# A nanobody against a Pseudomonas carboxypeptidase regulatory-like domain

The target was a carboxypeptidase regulatory-like domain-containing protein from Pseudomonas, possibly a single domain of it. The site was a stretch of β-sheet and its adjoining loops, mixing exposed hydrophobic side chains with small polar ones.

Target sequence: MKSPKHLFLTLPLIATLAGCMNISGVVRDKPTGNPISSASVTINNVSATTNAMGAYNLTGPFIPSHVIFVNAPGYNIYTKSVGKEQIHDIELVPRQ

Starting nanobody: QVQLQESGGGLVQAGGSLRLSCTTSGFTDGAKISSWFRQAPGEEREFVGAIRIADGYTDYADSVKGRFTISRDNAKNTFYLQMNSLKTEDTAVYYCARLYRIGPGRDQIVWGQGTQVTVSS

Every structure and outcome here came from computational prediction, and none was measured at the bench. Numbering is sequential along each chain and follows no antibody scheme.

At the start, the nanobody's framework residues F37, F47 and W111 covered a patch formed by target V67, F69 and T79. CDR2 met target N71, Y75, N76 and R95, while CDR3 ran along the segment from target S40 to S47. Each variant was built on the best design so far, called the template.

## The CDR2 and CDR3 flanks

Given Y57F/Q108A, predicted binding to the target rose, and this variant became the template. In CDR2, losing the tyrosine hydroxyl removed a hydrogen bond to target N76, although the ring still lay against N76 and R95. In CDR3, alanine kept the contact that glutamine had made with target N45, while nearby binder G105 lost its backbone hydrogen bond to target S47. Because the substitutions came together, this variant could not show which one mattered.

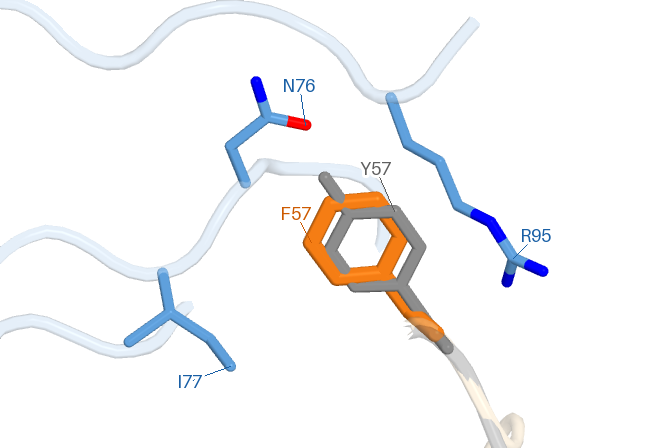
Y57F is shown with the old side chain in gray, the new one in orange, and target N76, I77 and R95 in blue. Each close-up shows one of several predicted models, with close polar atoms joined by dashes; the description keeps to bonds found in a majority of the models.

## Around target F69 and the N45–S47 segment

In the computational screen, S35L was predicted to weaken binding. Binder S35, in CDR1, only grazed target F69, whereas leucine rested against the ring. Its neighbors adjusted too: binder W111 reached F69, and binder I109 traded a contact with target T42 for one with N44. The extra bulk may have disturbed an already well-fitted surface.

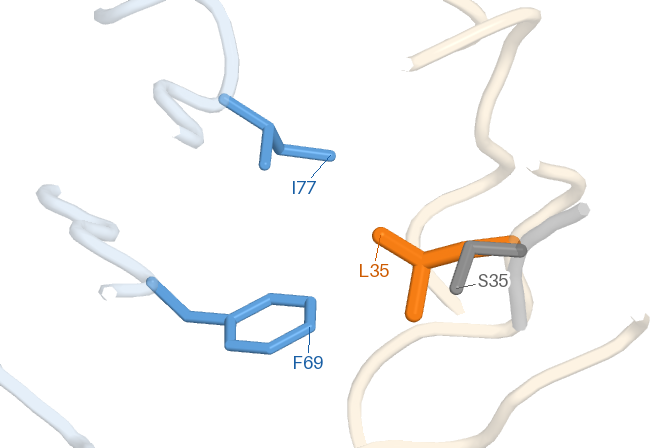
S35L is shown beside target F69 and I77.

With G105W, the binder was expected to hold the target far less avidly. Glycine and tryptophan at this CDR3 position both made only glancing contact with target S47, so the contacts did not explain the loss. Possibly the loop needed a backbone conformation that glycine adopts more easily.

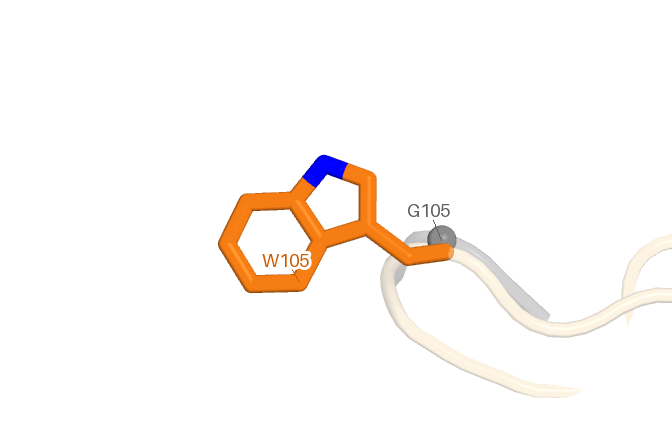
G105W is shown with no target residue near enough to draw.

In the model, S35G rendered the binder less sticky toward the target. Removing the side chain ended serine's faint contact with target F69 and left no lasting contact in its place. A small void or a looser backbone could have been responsible.

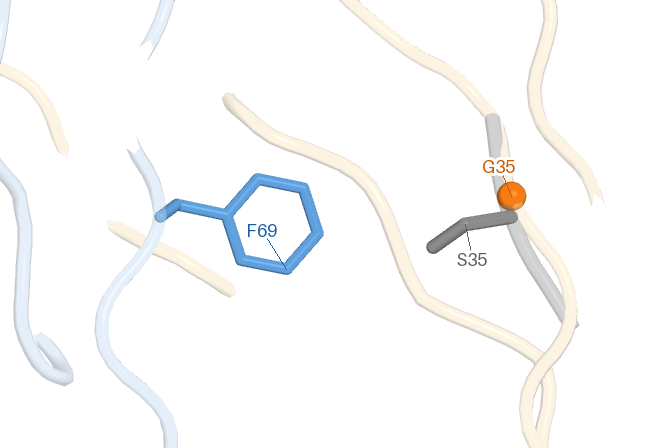
S35G is shown beside target F69.

Predicted binding, given A108H, dropped sharply. Histidine stayed against target N45 and added a hydrogen bond to its backbone, and the bond between binder G105 and target S47 returned. Those gains could not account for the result. One inference is that accommodating a side chain larger than alanine cost the loop more than the hydrogen bonds repaid.

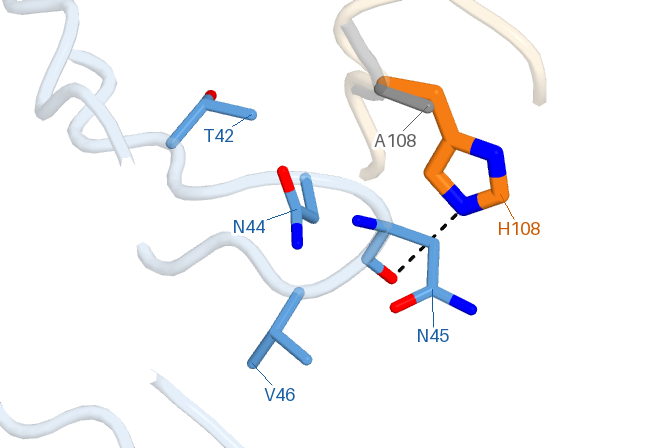
A108H is shown with target T42, N44, N45 and V46.

The screen predicted that S35T would weaken binding. Threonine kept a hydroxyl and made fuller contact with target F69 than serine had, to no benefit. With leucine, glycine and threonine all falling short, the position seemed to suit serine's particular size and polarity, and the template retained it.

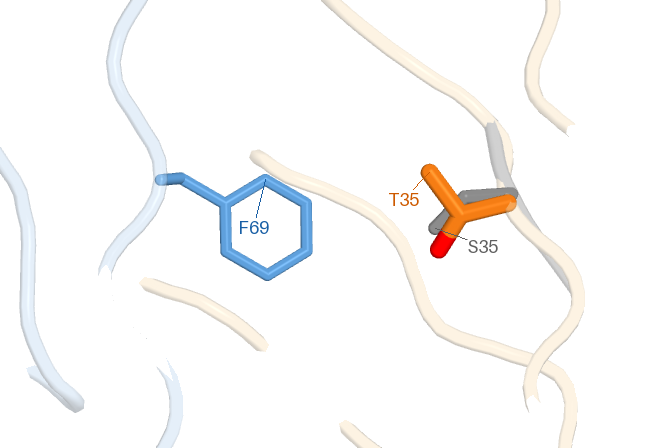
S35T is shown beside target F69.

## The contacts at target N44, N76 and N71

With I109L, the binder was expected to grip the target far more avidly, and the substitution joined the template. Isoleucine at this CDR3 position had touched target T42, I43 and F69 while its backbone hydrogen-bonded to that of N44. Leucine kept the backbone bond and the F69 contact but gave up the others.

Elsewhere, binder W111 gained a hydrogen bond to target N44, and binder D59 settled against target N76 and bonded to the backbone of I77. Moving the side-chain branch one carbon outward may have let the whole nanobody seat better, with effects reaching CDR2.

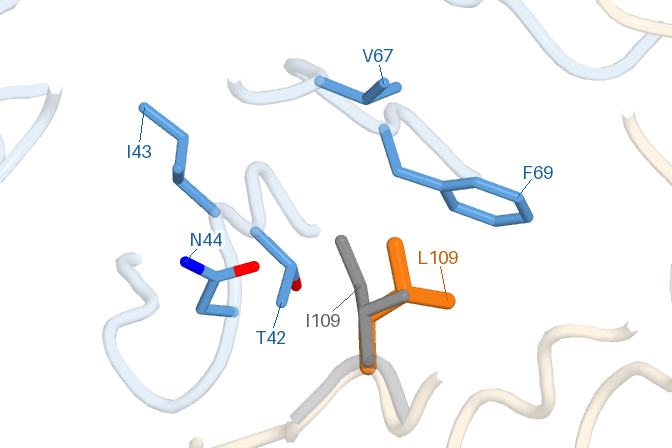
I109L is shown with target T42, I43, N44, V67 and F69.

As modelled, L109F made the binder much less sticky toward the target. Where leucine had a defined place against target N44 and F69, the phenylalanine variant could not be positioned reliably, so its contacts could not be read. A rigid aromatic ring was plausibly too large for the space.

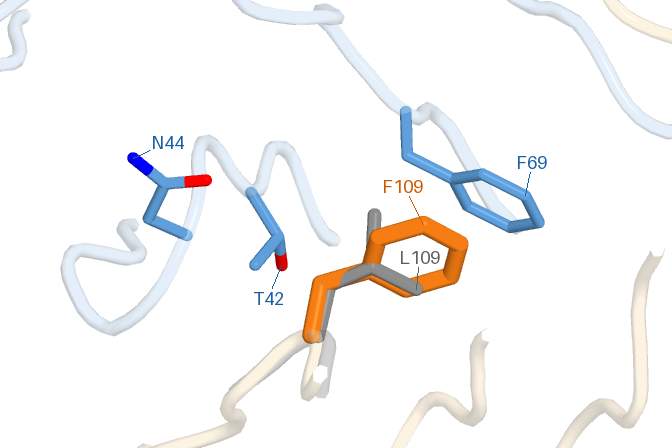
L109F is shown with target T42, N44 and F69.

Given the reversion F57Y, computed binding stayed level, and the template kept phenylalanine. Tyrosine remained against target R95 and swapped a packing contact with N76 for a hydrogen bond. The hydroxyl thus appeared dispensable. That pointed toward Q108A as the source of the first gain, though only indirectly, since the template had since acquired I109L.

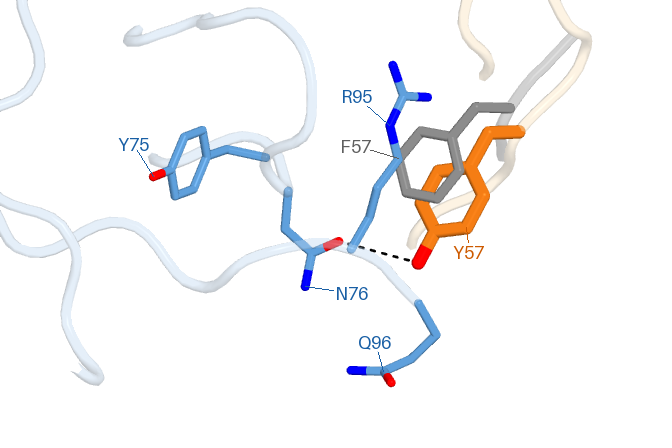
F57Y is shown with target Y75, N76, R95 and Q96.

In the screen, L109K was predicted to weaken binding severely. Leucine's contacts with target N44 and F69 again gave way to a complex too uncertain to interpret. Burying a charge beside a phenyl ring with no acidic partner is generally costly, which may be why lysine fared so poorly.

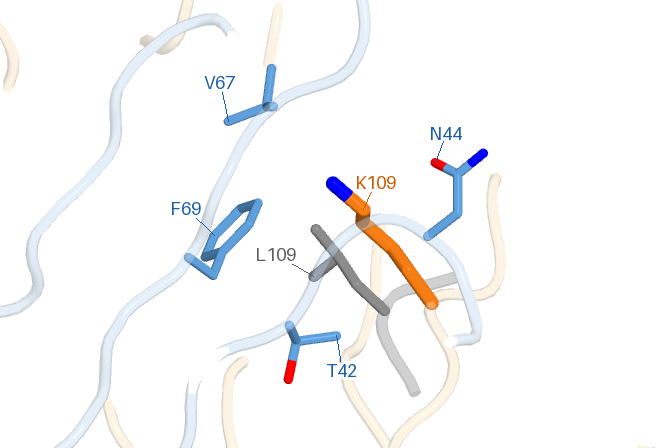
L109K is shown with target T42, N44, V67 and F69.

With K32N, the binder was expected to bind much less avidly. The CDR1 lysine had merely brushed target N71, and asparagine made no persistent contact. So small a change at the interface did not explain so large a loss, although an effect on the shape of CDR1 was conceivable.

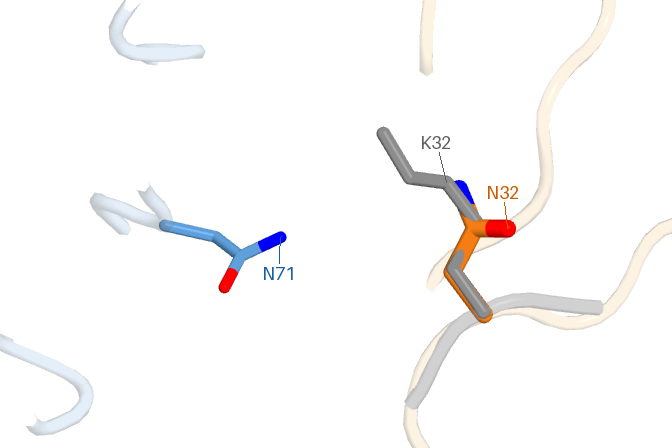
K32N is shown beside target N71.

## CDR2 and target R95

In the model, R52Y rendered the binder stickier toward the target, and it was carried forward in the template. Arginine had hydrogen-bonded to target N71 and the backbone of Y75, but it had also placed a positive charge near target R95. Tyrosine lost the N71 bond, kept the one to Y75, and laid its ring against I77 and R95. Binder F47 also reached target I77, while binder F57 left N76. The likely benefit was the exchange of charge repulsion for aromatic packing.

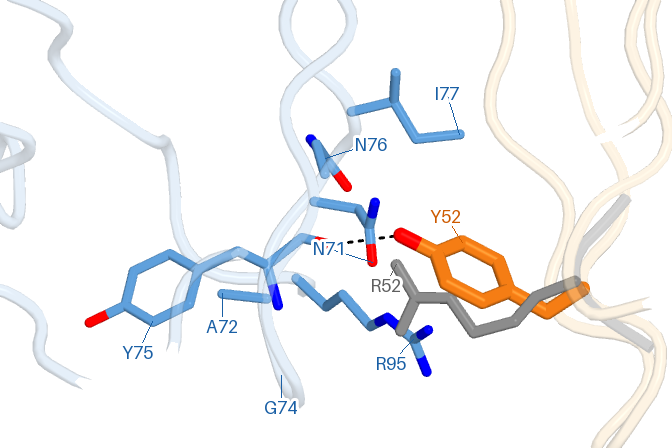
R52Y is shown with nearby target residues, including N71, Y75, I77 and R95.

Predicted binding held steady given F57L, so the template was unchanged. Leucine leaned on target R95 as phenylalanine had. Binder Y52 moved its hydrogen bond from the target's Y75 backbone to R95, and binder D55 lost its salt bridge to that arginine. Position 57 apparently did not require an aromatic ring.

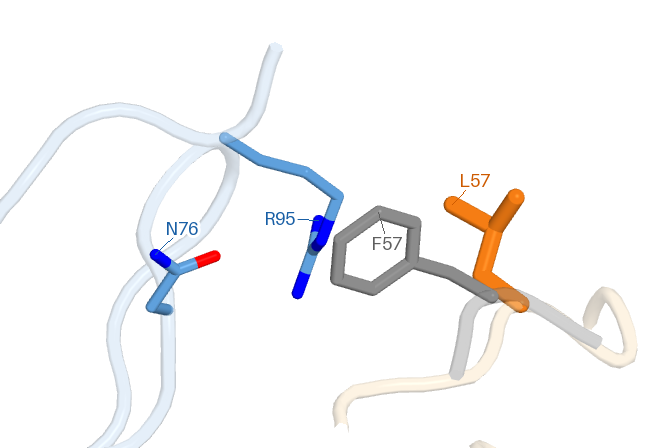
F57L is shown with target N76 and R95.

## CDR3 along target N44–S47

The screen predicted weaker binding for R106Y/L109N. Tyrosine at 106 only skimmed target S47, as arginine had, and asparagine at 109 preserved both the backbone bond to target N44 and the contact with F69. The contacts alone therefore offered no explanation. A polar amide against F69 was a reasonable suspect, but the pair did not separate the two substitutions.

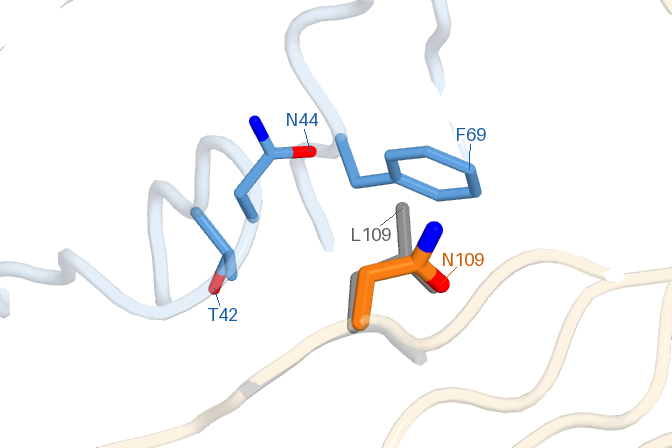
L109N is shown with target T42, N44 and F69.

With R106Y alone, the binder was expected to bind much as before, and the template kept arginine. This time the tyrosine went beyond arginine's light touch on target S47, lying against V46 and S47 and hydrogen-bonding to the backbone of N45, for no net gain. Its neutrality implicated L109N in the preceding loss, consistent with a preference for a nonpolar side chain at 109.

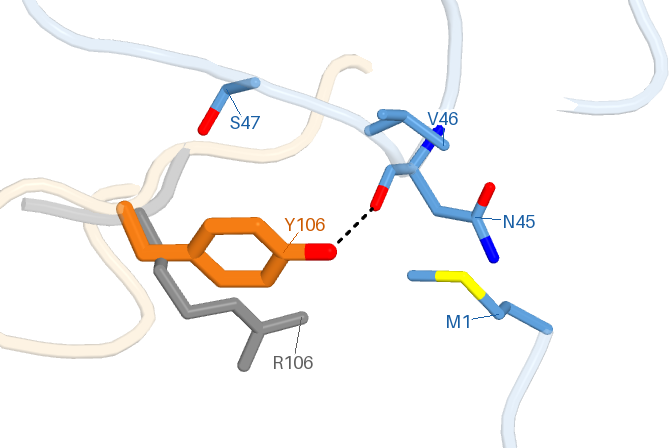
R106Y is shown with target M1, N45, V46 and S47.

## Side chains facing target R95 and F69

As modelled, Y52F left the binder neither more nor less sticky, and tyrosine stayed in the template. Phenylalanine could not bond to the backbone of target Y75, but it kept the contacts with I77 and R95. This suggested that the advantage over arginine lay in an uncharged ring, with little owed to the hydroxyl.

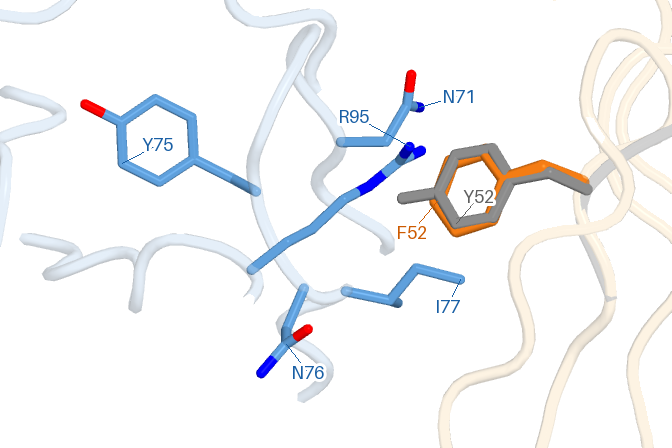
Y52F is shown with target N71, Y75, N76, I77 and R95.

Given F57N/L109I, predicted binding dropped. Asparagine at 57 retained little of phenylalanine's contact with target R95, while isoleucine at 109 kept the backbone bond to target N44 and the contact with F69. Binder D55 lost its salt bridge to R95 as binder Y52 gained a hydrogen bond there. In the framework, F37 came away from target V67, and E44 exchanged its hydrogen bond to target S81 for a salt bridge with target K80. Undoing the favorable I109L probably contributed, but the share due to F57N could not be isolated.

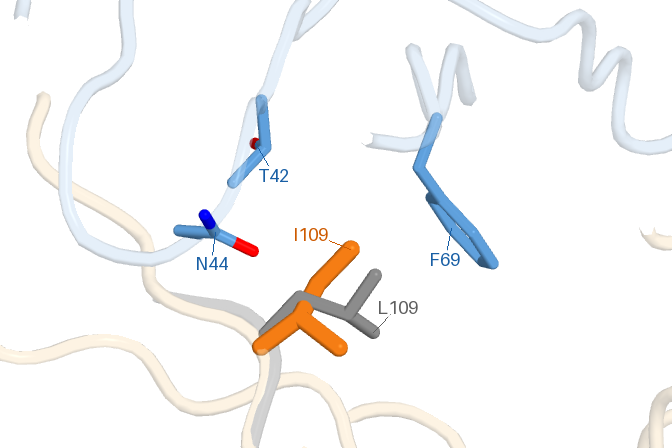
L109I is shown with target T42, N44 and F69.

## The whole interface

The best design carried R52Y/Y57F/Q108A/I109L. It was predicted to bind far better than the starting nanobody, and its interface was modelled with confidence.

Final nanobody: QVQLQESGGGLVQAGGSLRLSCTTSGFTDGAKISSWFRQAPGEEREFVGAIYIADGFTDYADSVKGRFTISRDNAKNTFYLQMNSLKTEDTAVYYCARLYRIGPGRDALVWGQGTQVTVSS

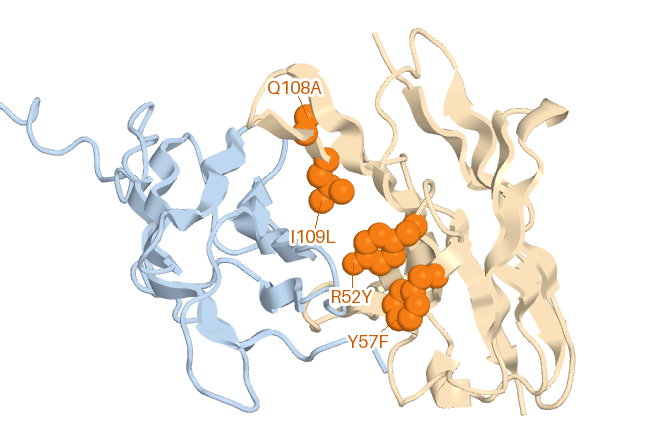
The final complex is shown with the target in pale blue, the binder in pale orange, and the side chains that differ from the start as orange spheres.

The predictions favored a binder that covered target V67, F69, I77 and T79 with hydrophobic side chains, here I33, F37, F47, L99 and W111. Polar contacts tied binder E44 to target S81, D55 to R95, D59 to the I77 backbone, and D107 to S40 and S47. None of these binder positions was varied, so their roles were inferred from the structures alone.

Among the positions tested, the clearest preference was for leucine at binder 109, with its side chain on target F69 and its backbone paired with N44. The β-branched, aromatic and charged alternatives did worse, as apparently did a polar amide. Beside target R95, the predictions favored an uncharged aromatic residue over arginine at binder 52, and accepted phenylalanine, tyrosine or leucine at 57. Position 106 tolerated either arginine or tyrosine.

The predictions also favored keeping binder K32, S35 and G105, despite their marginal contacts, along with a small side chain such as alanine at 108. They argued against added bulk at 35, 105 and 108, even where it brought more contact or another hydrogen bond.